# Minibinder replacements against a baseplate J/gp47 family protein

The target is a baseplate J/gp47 family protein from Anaerolactibacter massiliensis.

Target sequence: PPDRHSTTGTEDAYKFWIRSFNQEITDARVFSNAPGEVDVCFLLNDEVPSQSVVKALQAYLEDPTIKPLNDKIVVSAPKEVSYDVSFTYWINSSDRNTATTIQSEVEKAVDEYATWQRSKIGRDINPSELVKRVILAGAKRVELKAPAFTKIGDTDLAKLGSKTITYGGLEDD

Starting binder sequence: DDDDDLFGLNNPGVTFTEEEAVGGLKMAKKKIKDPKRFERLARPVSKKITDDITFDELMELVQ

Predicted starting complex, target first:
Amino acid sequence: PPDRHSTTGTEDAYKFWIRSFNQEITDARVFSNAPGEVDVCFLLNDEVPSQSVVKALQAYLEDPTIKPLNDKIVVSAPKEVSYDVSFTYWINSSDRNTATTIQSEVEKAVDEYATWQRSKIGRDINPSELVKRVILAGAKRVELKAPAFTKIGDTDLAKLGSKTITYGGLEDD
Amino acid sequence: DDDDDLFGLNNPGVTFTEEEAVGGLKMAKKKIKDPKRFERLARPVSKKITDDITFDELMELVQ
Repeated sequence: PPDRHSTTGTEDAYKFWIRSFNQEITDARVFSNAPGEVDVCFLLNDEVPSQSVVKALQAYLEDPTIKPLNDKIVVSAPKEVSYDVSFTYWINSSDRNTATTIQSEVEKAVDEYATWQRSKIGRDINPSELVKRVILAGAKRVELKAPAFTKIGDTDLAKLGSKTITYGGLEDD
Repeated sequence: DDDDDLFGLNNPGVTFTEEEAVGGLKMAKKKIKDPKRFERLARPVSKKITDDITFDELMELVQ
């Protein structure tokens, strides 16, 4: 059976117009599941767009210079799917003189993870990416309670809900 | 110019991949029959592509 959402040339073409519409569109997904059908989903400044912006993009793409006569275009905002972050981490006792800095870097790493996670429509929630970032920030060990791996739909957007970060203290090797 | 508004040419931060620009310009070429009008639109687009490509190379891909 054919790939039901891939007509890469048409999708790239619509992405050109979408970027032309507004440079603050930070991500866009374009699907063409049948000849002449074009579904568009997008983010404005890494955020779900308002319905007024959705309608504005819809009207823009309907311009006769842009839209092939027989295309049917539907523009929508992604549906948000909430996830939580909850973990405890420890710092190596050998790093005690920099422990406060490491704690600050862990907080930043989680914030950066959350920003990265919401920056792309359809990005799966992969806790390994979060743990990697926390370890690179200086943590010795992480015990993760949430999130679990979660497959995110092609037009869905994962958005951080609650955040609980617990510093477990120093830990010897 | 209305054409500038259409292609976001007044948006100095806008960039395109080569694939996006080629696809968009192919669609535009089917609708914009005046070659001078088409070139006026396509030339600034070549300057906003993230890949290294010349205007002449872009036009070869679009034809």

All structures and binding changes described here are computed predictions, not measurements.

## 1. L6→Y and E19→K

Q: Is L6→Y with E19→K an upgrade on the starting binder?

A: Yes, a predicted upgrade. Binder loop residue 6 trades packing on target W17 for a hydrogen bond to the target T65 backbone. Position 19, in the binder's first helix, stays against target D12, where lysine plausibly suits the negative charge better than glutamate. Either replacement could be responsible, and both carry forward into the parent, the best design so far.

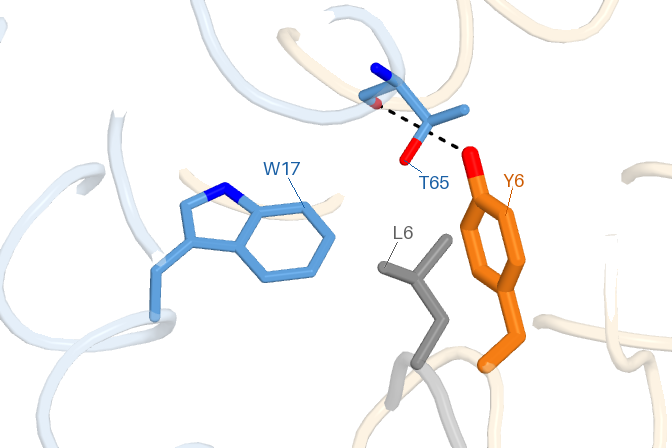
L6→Y near target W17 and T65, with the old side chain gray, the new one orange and target residues blue. Only one of the repeated predictions is pictured each time, with dashes for its possible hydrogen bonds; the description keeps to bonds found in a majority of the models.

## 2. F7→I

Q: True or false: the F7→I design would outperform the parent in binding the target.

A: False, it is predicted to underperform. The binder's loop phenylalanine rests on target F16 and W17, and its backbone hydrogen-bonds to target S20. Isoleucine keeps target W17 and reaches I66 but loses F16 and S20, suggesting that a branched side chain fits this aromatic patch less well.

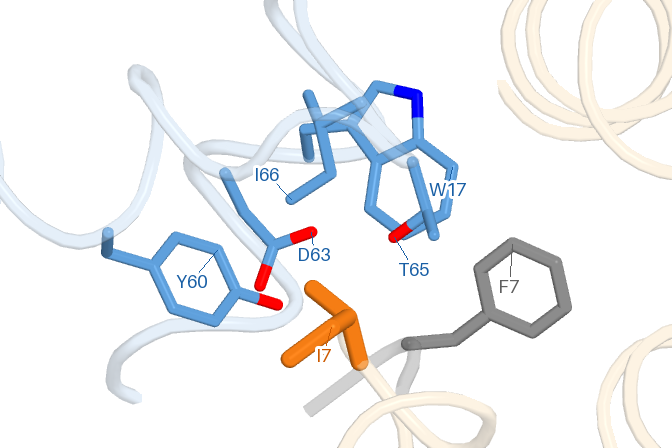
F7→I near target W17, Y60 and I66.

## 3. P12→I and E20→M

Q: State how P12→I with E20→M alters the interaction with the target.

A: The predicted interaction is greatly diminished, and no reliable bound arrangement emerges. In the parent, the backbone of binder P12 hydrogen-bonds to target Q23, while binder E20 lies against target K15 and F16 and forms a salt bridge with R19. Methionine cannot supply that charge, and losing proline may loosen the loop.

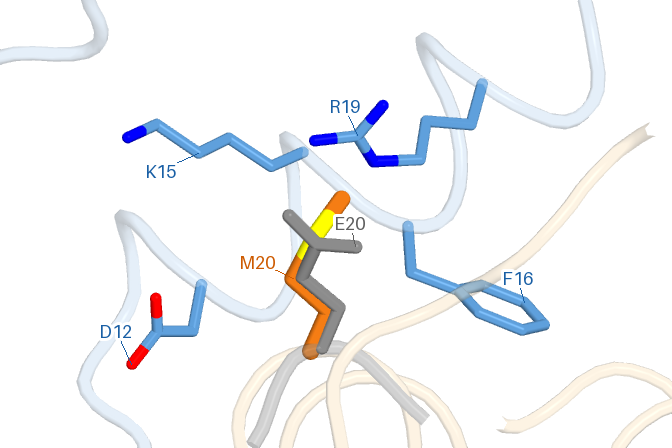
E20→M overlaid on the parent's pose, near target K15, F16 and R19.

## 4. P12→Q and K19→Q

Q: Is P12→Q with K19→Q an upgrade?

A: No, a large predicted downgrade. Binder Q12 touches target Q23 without the earlier backbone hydrogen bond, and binder N11 loses its bond to the target S20 backbone. Binder Q19 still meets target D12 but is uncharged. Weaker loop anchoring and lost charge attraction may both contribute.

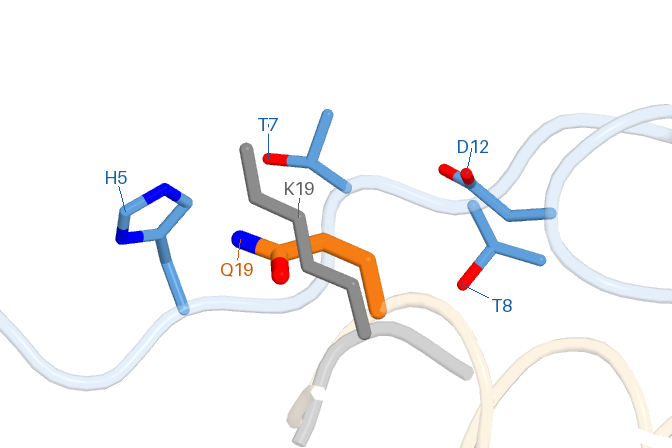
K19→Q near target H5, T7, T8 and D12.

## 5. P12→K and M27→N

Q: True or false: the design with P12→K and M27→N would outperform the parent.

A: False, it is predicted to fall far short, with no dependable placement on the target. Binder M27 reaches from the first helix to target A13, Y14, W17, I66 and P68. Short, polar asparagine probably suits this largely nonpolar pocket poorly, though the loss of the binder's proline beside target Q23 may also matter.

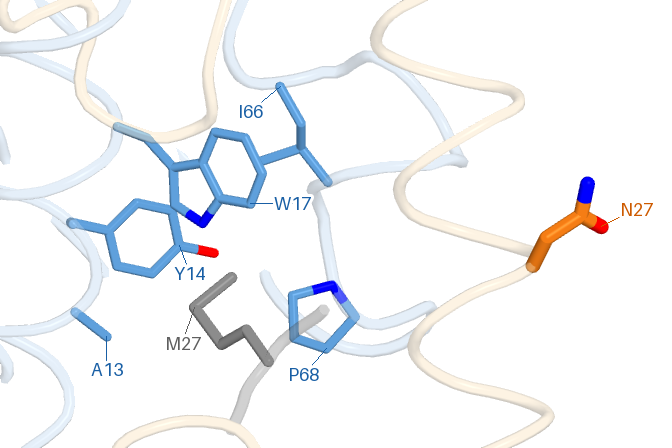
M27→N overlaid on the parent's pose, among target A13, Y14, W17, I66 and P68.

## 6. G8→V and V62→A

Q: State how G8→V with V62→A alters the interaction.

A: The modelled interaction is diminished. Binder position 8 only grazes target S20 either way, and position 62, in the third helix, makes no lasting contact. However, binder F7 lets go of target F16, W17 and S20, so valine may restrict a loop shape that glycine allows.

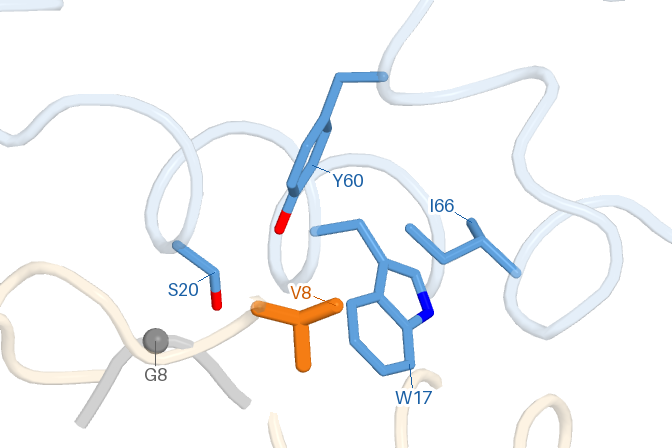
G8→V near target W17, S20, Y60 and I66.

## 7. G24→W

Q: Is G24→W an upgrade?

A: No, a steep predicted downgrade that leaves the binder's placement uncertain. Binder G24, in the first helix, just brushes target A13, F16 and W17. Having no side chain probably lets the helix lie close to the target, with too little room for tryptophan.

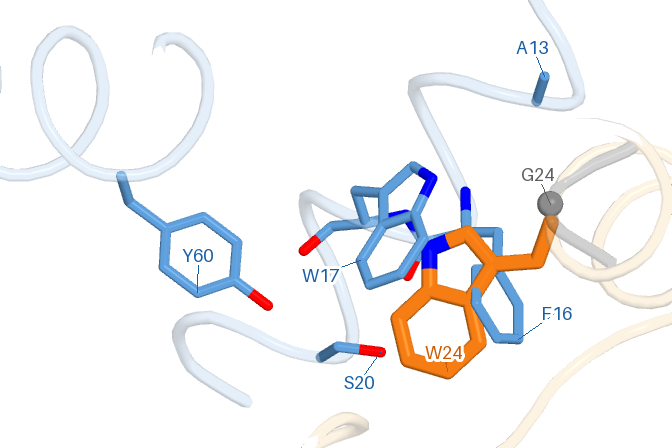
G24→W overlaid on the parent's pose, near target A13, F16 and W17.

## 8. L61→Q

Q: True or false: the L61→Q design would outperform the parent.

A: False, the two are predicted roughly to tie. Neither leucine nor glutamine at this spot in the binder's third helix touches the target consistently, which probably explains the indifference. Design 1 remains the parent.

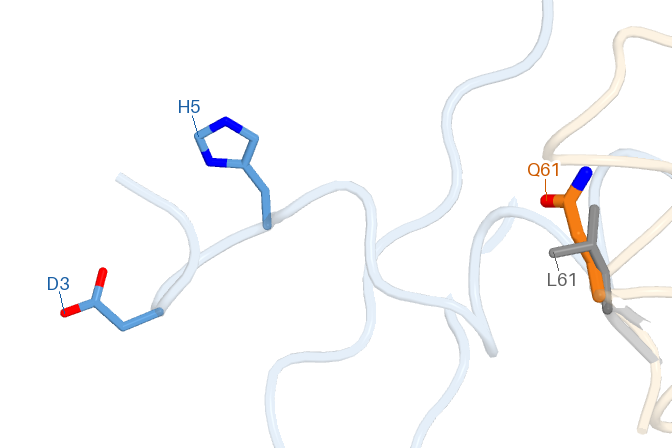
L61→Q with target D3 and H5.

## 9. F16→Y

Q: State how F16→Y in the binder alters the interaction.

A: The predicted interaction is enhanced, and this design becomes the parent. Tyrosine keeps the ring against target F16 and R19 and adds a hydrogen bond to target S20, presumably through its hydroxyl. The loop's other contacts shift, which may also help: binder G8 bonds to target Y60, binder L9 meets target F16, and binder N10 pairs backbones with target S20, while binder F7 releases target F16, W17 and S20.

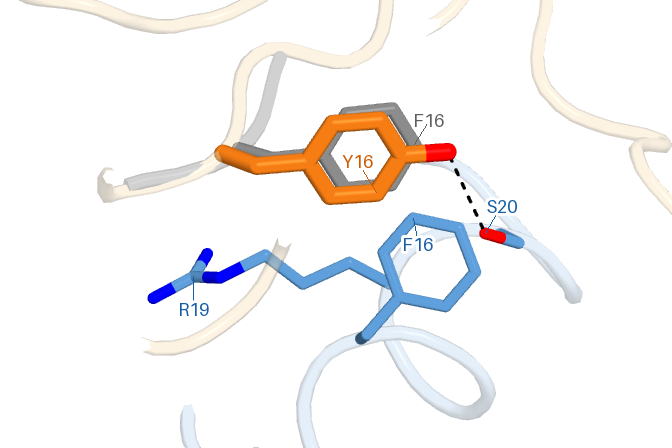
Binder F16→Y near target F16, R19 and S20.

## 10. Y16→V and E20→W

Q: Is Y16→V with E20→W an upgrade?

A: No, a severe predicted downgrade, with no trustworthy complex. Both binder residues hold target R19 in the parent, one with a ring and the other with a salt bridge. Valine lacks the ring and tryptophan lacks the charge, so either could be to blame.

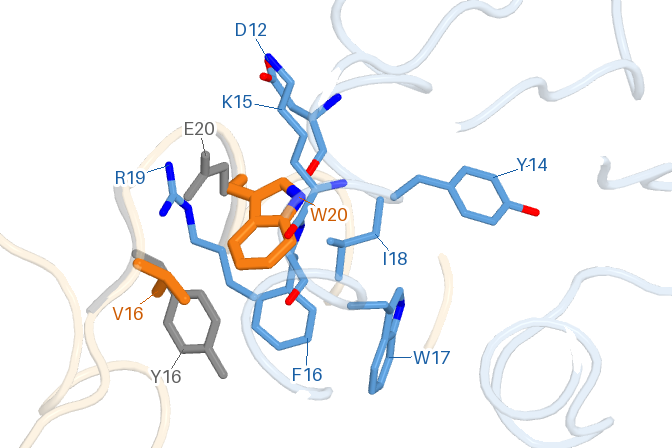
Y16→V and E20→W overlaid on the parent's pose, near target K15, F16 and R19.

## 11. V14→D and K31→Y

Q: True or false: the design with V14→D and K31→Y would outperform the parent.

A: False, its predicted binding is far poorer and its position unresolved. Binder V14 leans on target R19 from the loop, and binder K31, in the first helix, hydrogen-bonds to the backbone of target P64 and K67. Tyrosine probably cannot bridge those backbone oxygens as lysine does. Any attraction between the new aspartate and target R19 fails to rescue the pair.

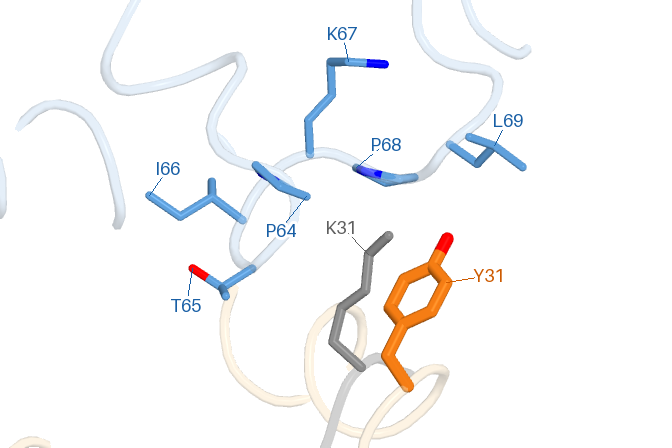
K31→Y overlaid on the parent's pose, near target P64, T65 and K67.

## 12. M27→K and K31→V

Q: State how M27→K with K31→V alters the interaction.

A: The computed interaction is sharply diminished, with no clear docking arrangement. Lysine at binder position 27 would bring a charge into the nonpolar pocket around target W17 and P68. Valine at 31 has no side-chain donor for the backbone of target P64 and K67. Both are plausible costs.

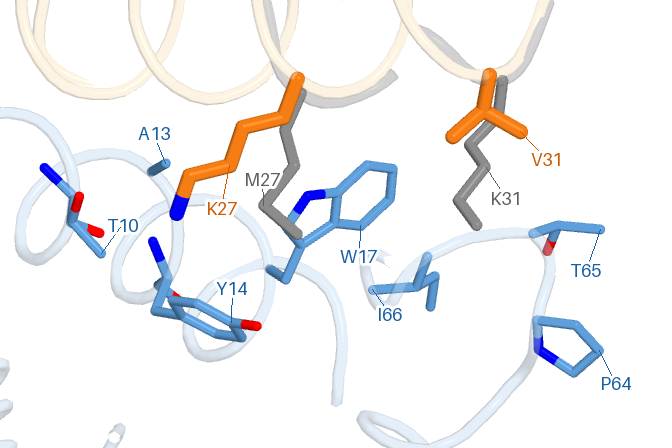
M27→K and K31→V overlaid on the parent's pose, near target Y14, W17, P64 and I66.

## 13. T15→V and E20→Q

Q: Is T15→V with E20→Q an upgrade?

A: No, a major predicted downgrade, without a reliable pose. Binder loop residue T15 only skims target R19, whereas binder E20 forms a salt bridge with it. Glutamine keeps glutamate's shape but not its charge, making the lost bridge the likelier cause, though the pair cannot prove it.

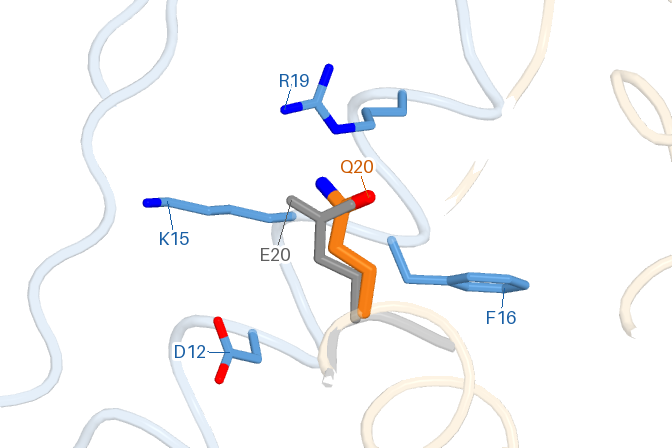
E20→Q overlaid on the parent's pose, near target D12, K15, F16 and R19.

## 14. N11→F

Q: True or false: the N11→F design would outperform the parent.

A: False, it is expected to underperform. Binder N11 hydrogen-bonds to the backbone of target R19 and S20 and nestles against S20, N22 and Q23. Phenylalanine retains only the packing on target S20, and binder G8 and N10 lose their hydrogen bonds too. The small polar residue appears to help pin the loop down.

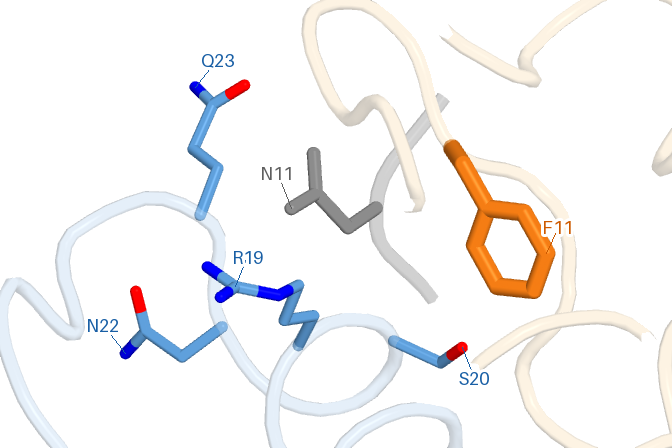
N11→F near target R19, S20, N22 and Q23.

## 15. N11→L and E20→Q

Q: State how N11→L with E20→Q alters the interaction.

A: The predicted interaction is much diminished, and the binder cannot be placed with confidence. Leucine lacks the amide that binder N11 offers the target R19 backbone, and glutamine again removes the charge facing that arginine's side chain. Either loss could account for the drop.

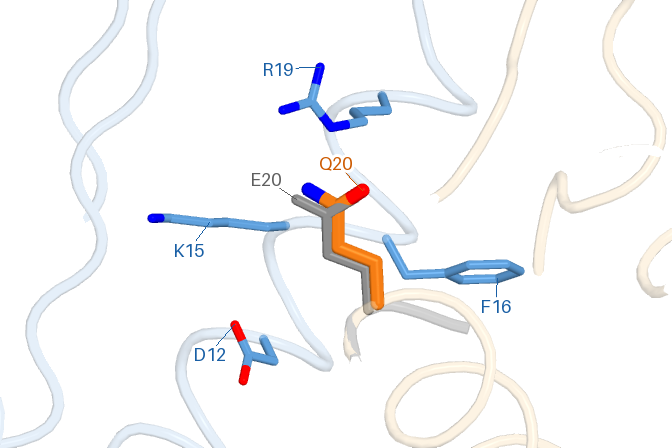
E20→Q overlaid on the parent's pose, beside target K15, F16 and R19.

## 16. G8→A and Y16→K

Q: Is G8→A with Y16→K an upgrade?

A: No, a large computed downgrade, with no settled pose. Lysine would replace the binder's ring on target F16 and R19 with a positive charge that the arginine may repel. Alanine could also disturb the backbone bond from binder G8 to target Y60. Design 9 remains the parent.

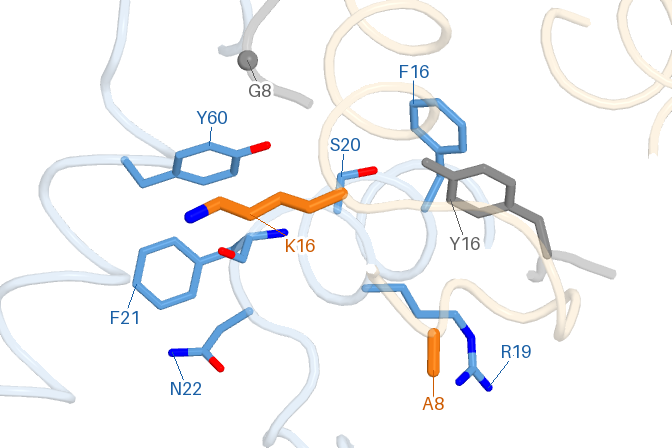
G8→A and Y16→K overlaid on the parent's pose, near target F16, R19, S20 and Y60.

## 17. L9→F and A28→L

Q: True or false: the design with L9→F and A28→L would outperform the parent.

A: True, it is predicted to outperform it, and both replacements carry forward. Binder loop residue 9 extends its reach from target F16 to W17 and S20. In the first helix, binder L28 presses on target W17, which alanine scarcely reaches. Binder Y6 also gains a hydrogen bond to target D63, although binder G8, N10 and N11 give up hydrogen bonds. Fuller coverage of the aromatic patch plausibly outweighs those losses, but neither replacement can take sole credit.

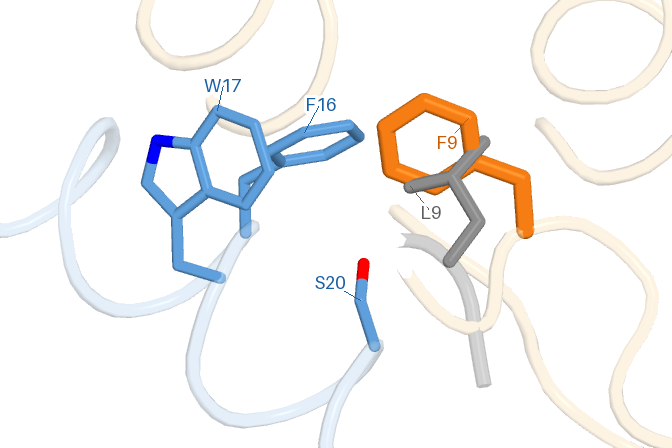
L9→F near target F16, W17 and S20.

## 18. Y16→L

Q: State how Y16→L alters the interaction.

A: The modelled interaction is greatly diminished, leaving no convincing complex. Leucine offers neither a flat ring for target F16 and R19 nor a hydroxyl for target S20. Because phenylalanine serves here in earlier designs, the ring seems to be the more important loss.

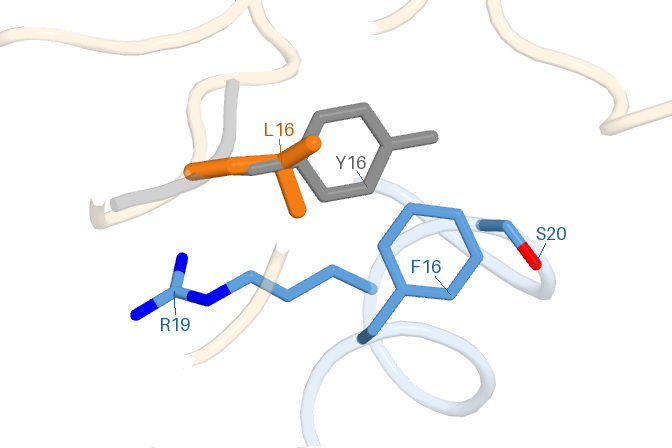
Y16→L near target F16, R19 and S20.

## 19. E20→W and V45→A

Q: Is E20→W with V45→A an upgrade?

A: No, a heavy predicted downgrade, with the bound position in doubt. Removing binder E20 might ease repulsion from nearby target D12, but tryptophan adds bulk and forfeits the salt bridge to target R19. In the binder's second helix, alanine may also fall short of target F16, which V45 touches.

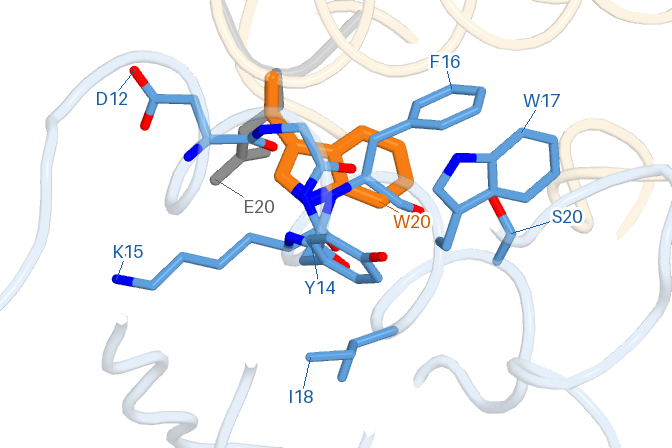
E20→W overlaid on the parent's pose, near target D12, K15 and F16.

## What this target wants from a binder

Design 17 is the best overall, with predicted binding far better than the start and a confidently modelled interface. It carries L6→Y, L9→F, F16→Y, E19→K and A28→L.

Final binder sequence: DDDDDYFGFNNPGVTYTEKEAVGGLKMLKKKIKDPKRFERLARPVSKKITDDITFDELMELVQ

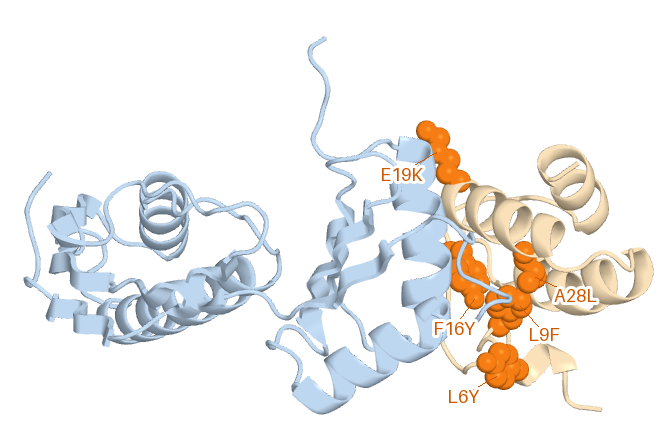
The final complex, with the target pale blue, the binder pale orange and side chains that differ from the start as orange spheres.

The predictions favor nonpolar coverage of target F16 and W17, supplied by aromatic binder residues F7 and F9 together with M27, L28 and V45. Around target R19 and S20, they favor an aromatic ring at binder position 16, preferably tyrosine, and a small hydrogen-bonding residue at 11.

They also favor keeping binder E20 for its salt bridge to target R19, K19 beside target D12, P12 beside target Q23, and K31 for the backbone of target P64 and K67. These preferences, like those at binder positions 9, 27, 28 and 45, rest on paired replacements and are less certain.

The predictions argue against bulk at binder G24, against losing the ring at 7 or 16 and, more tentatively, against replacing G8, neutralizing E20 or putting a polar or charged side chain at 27.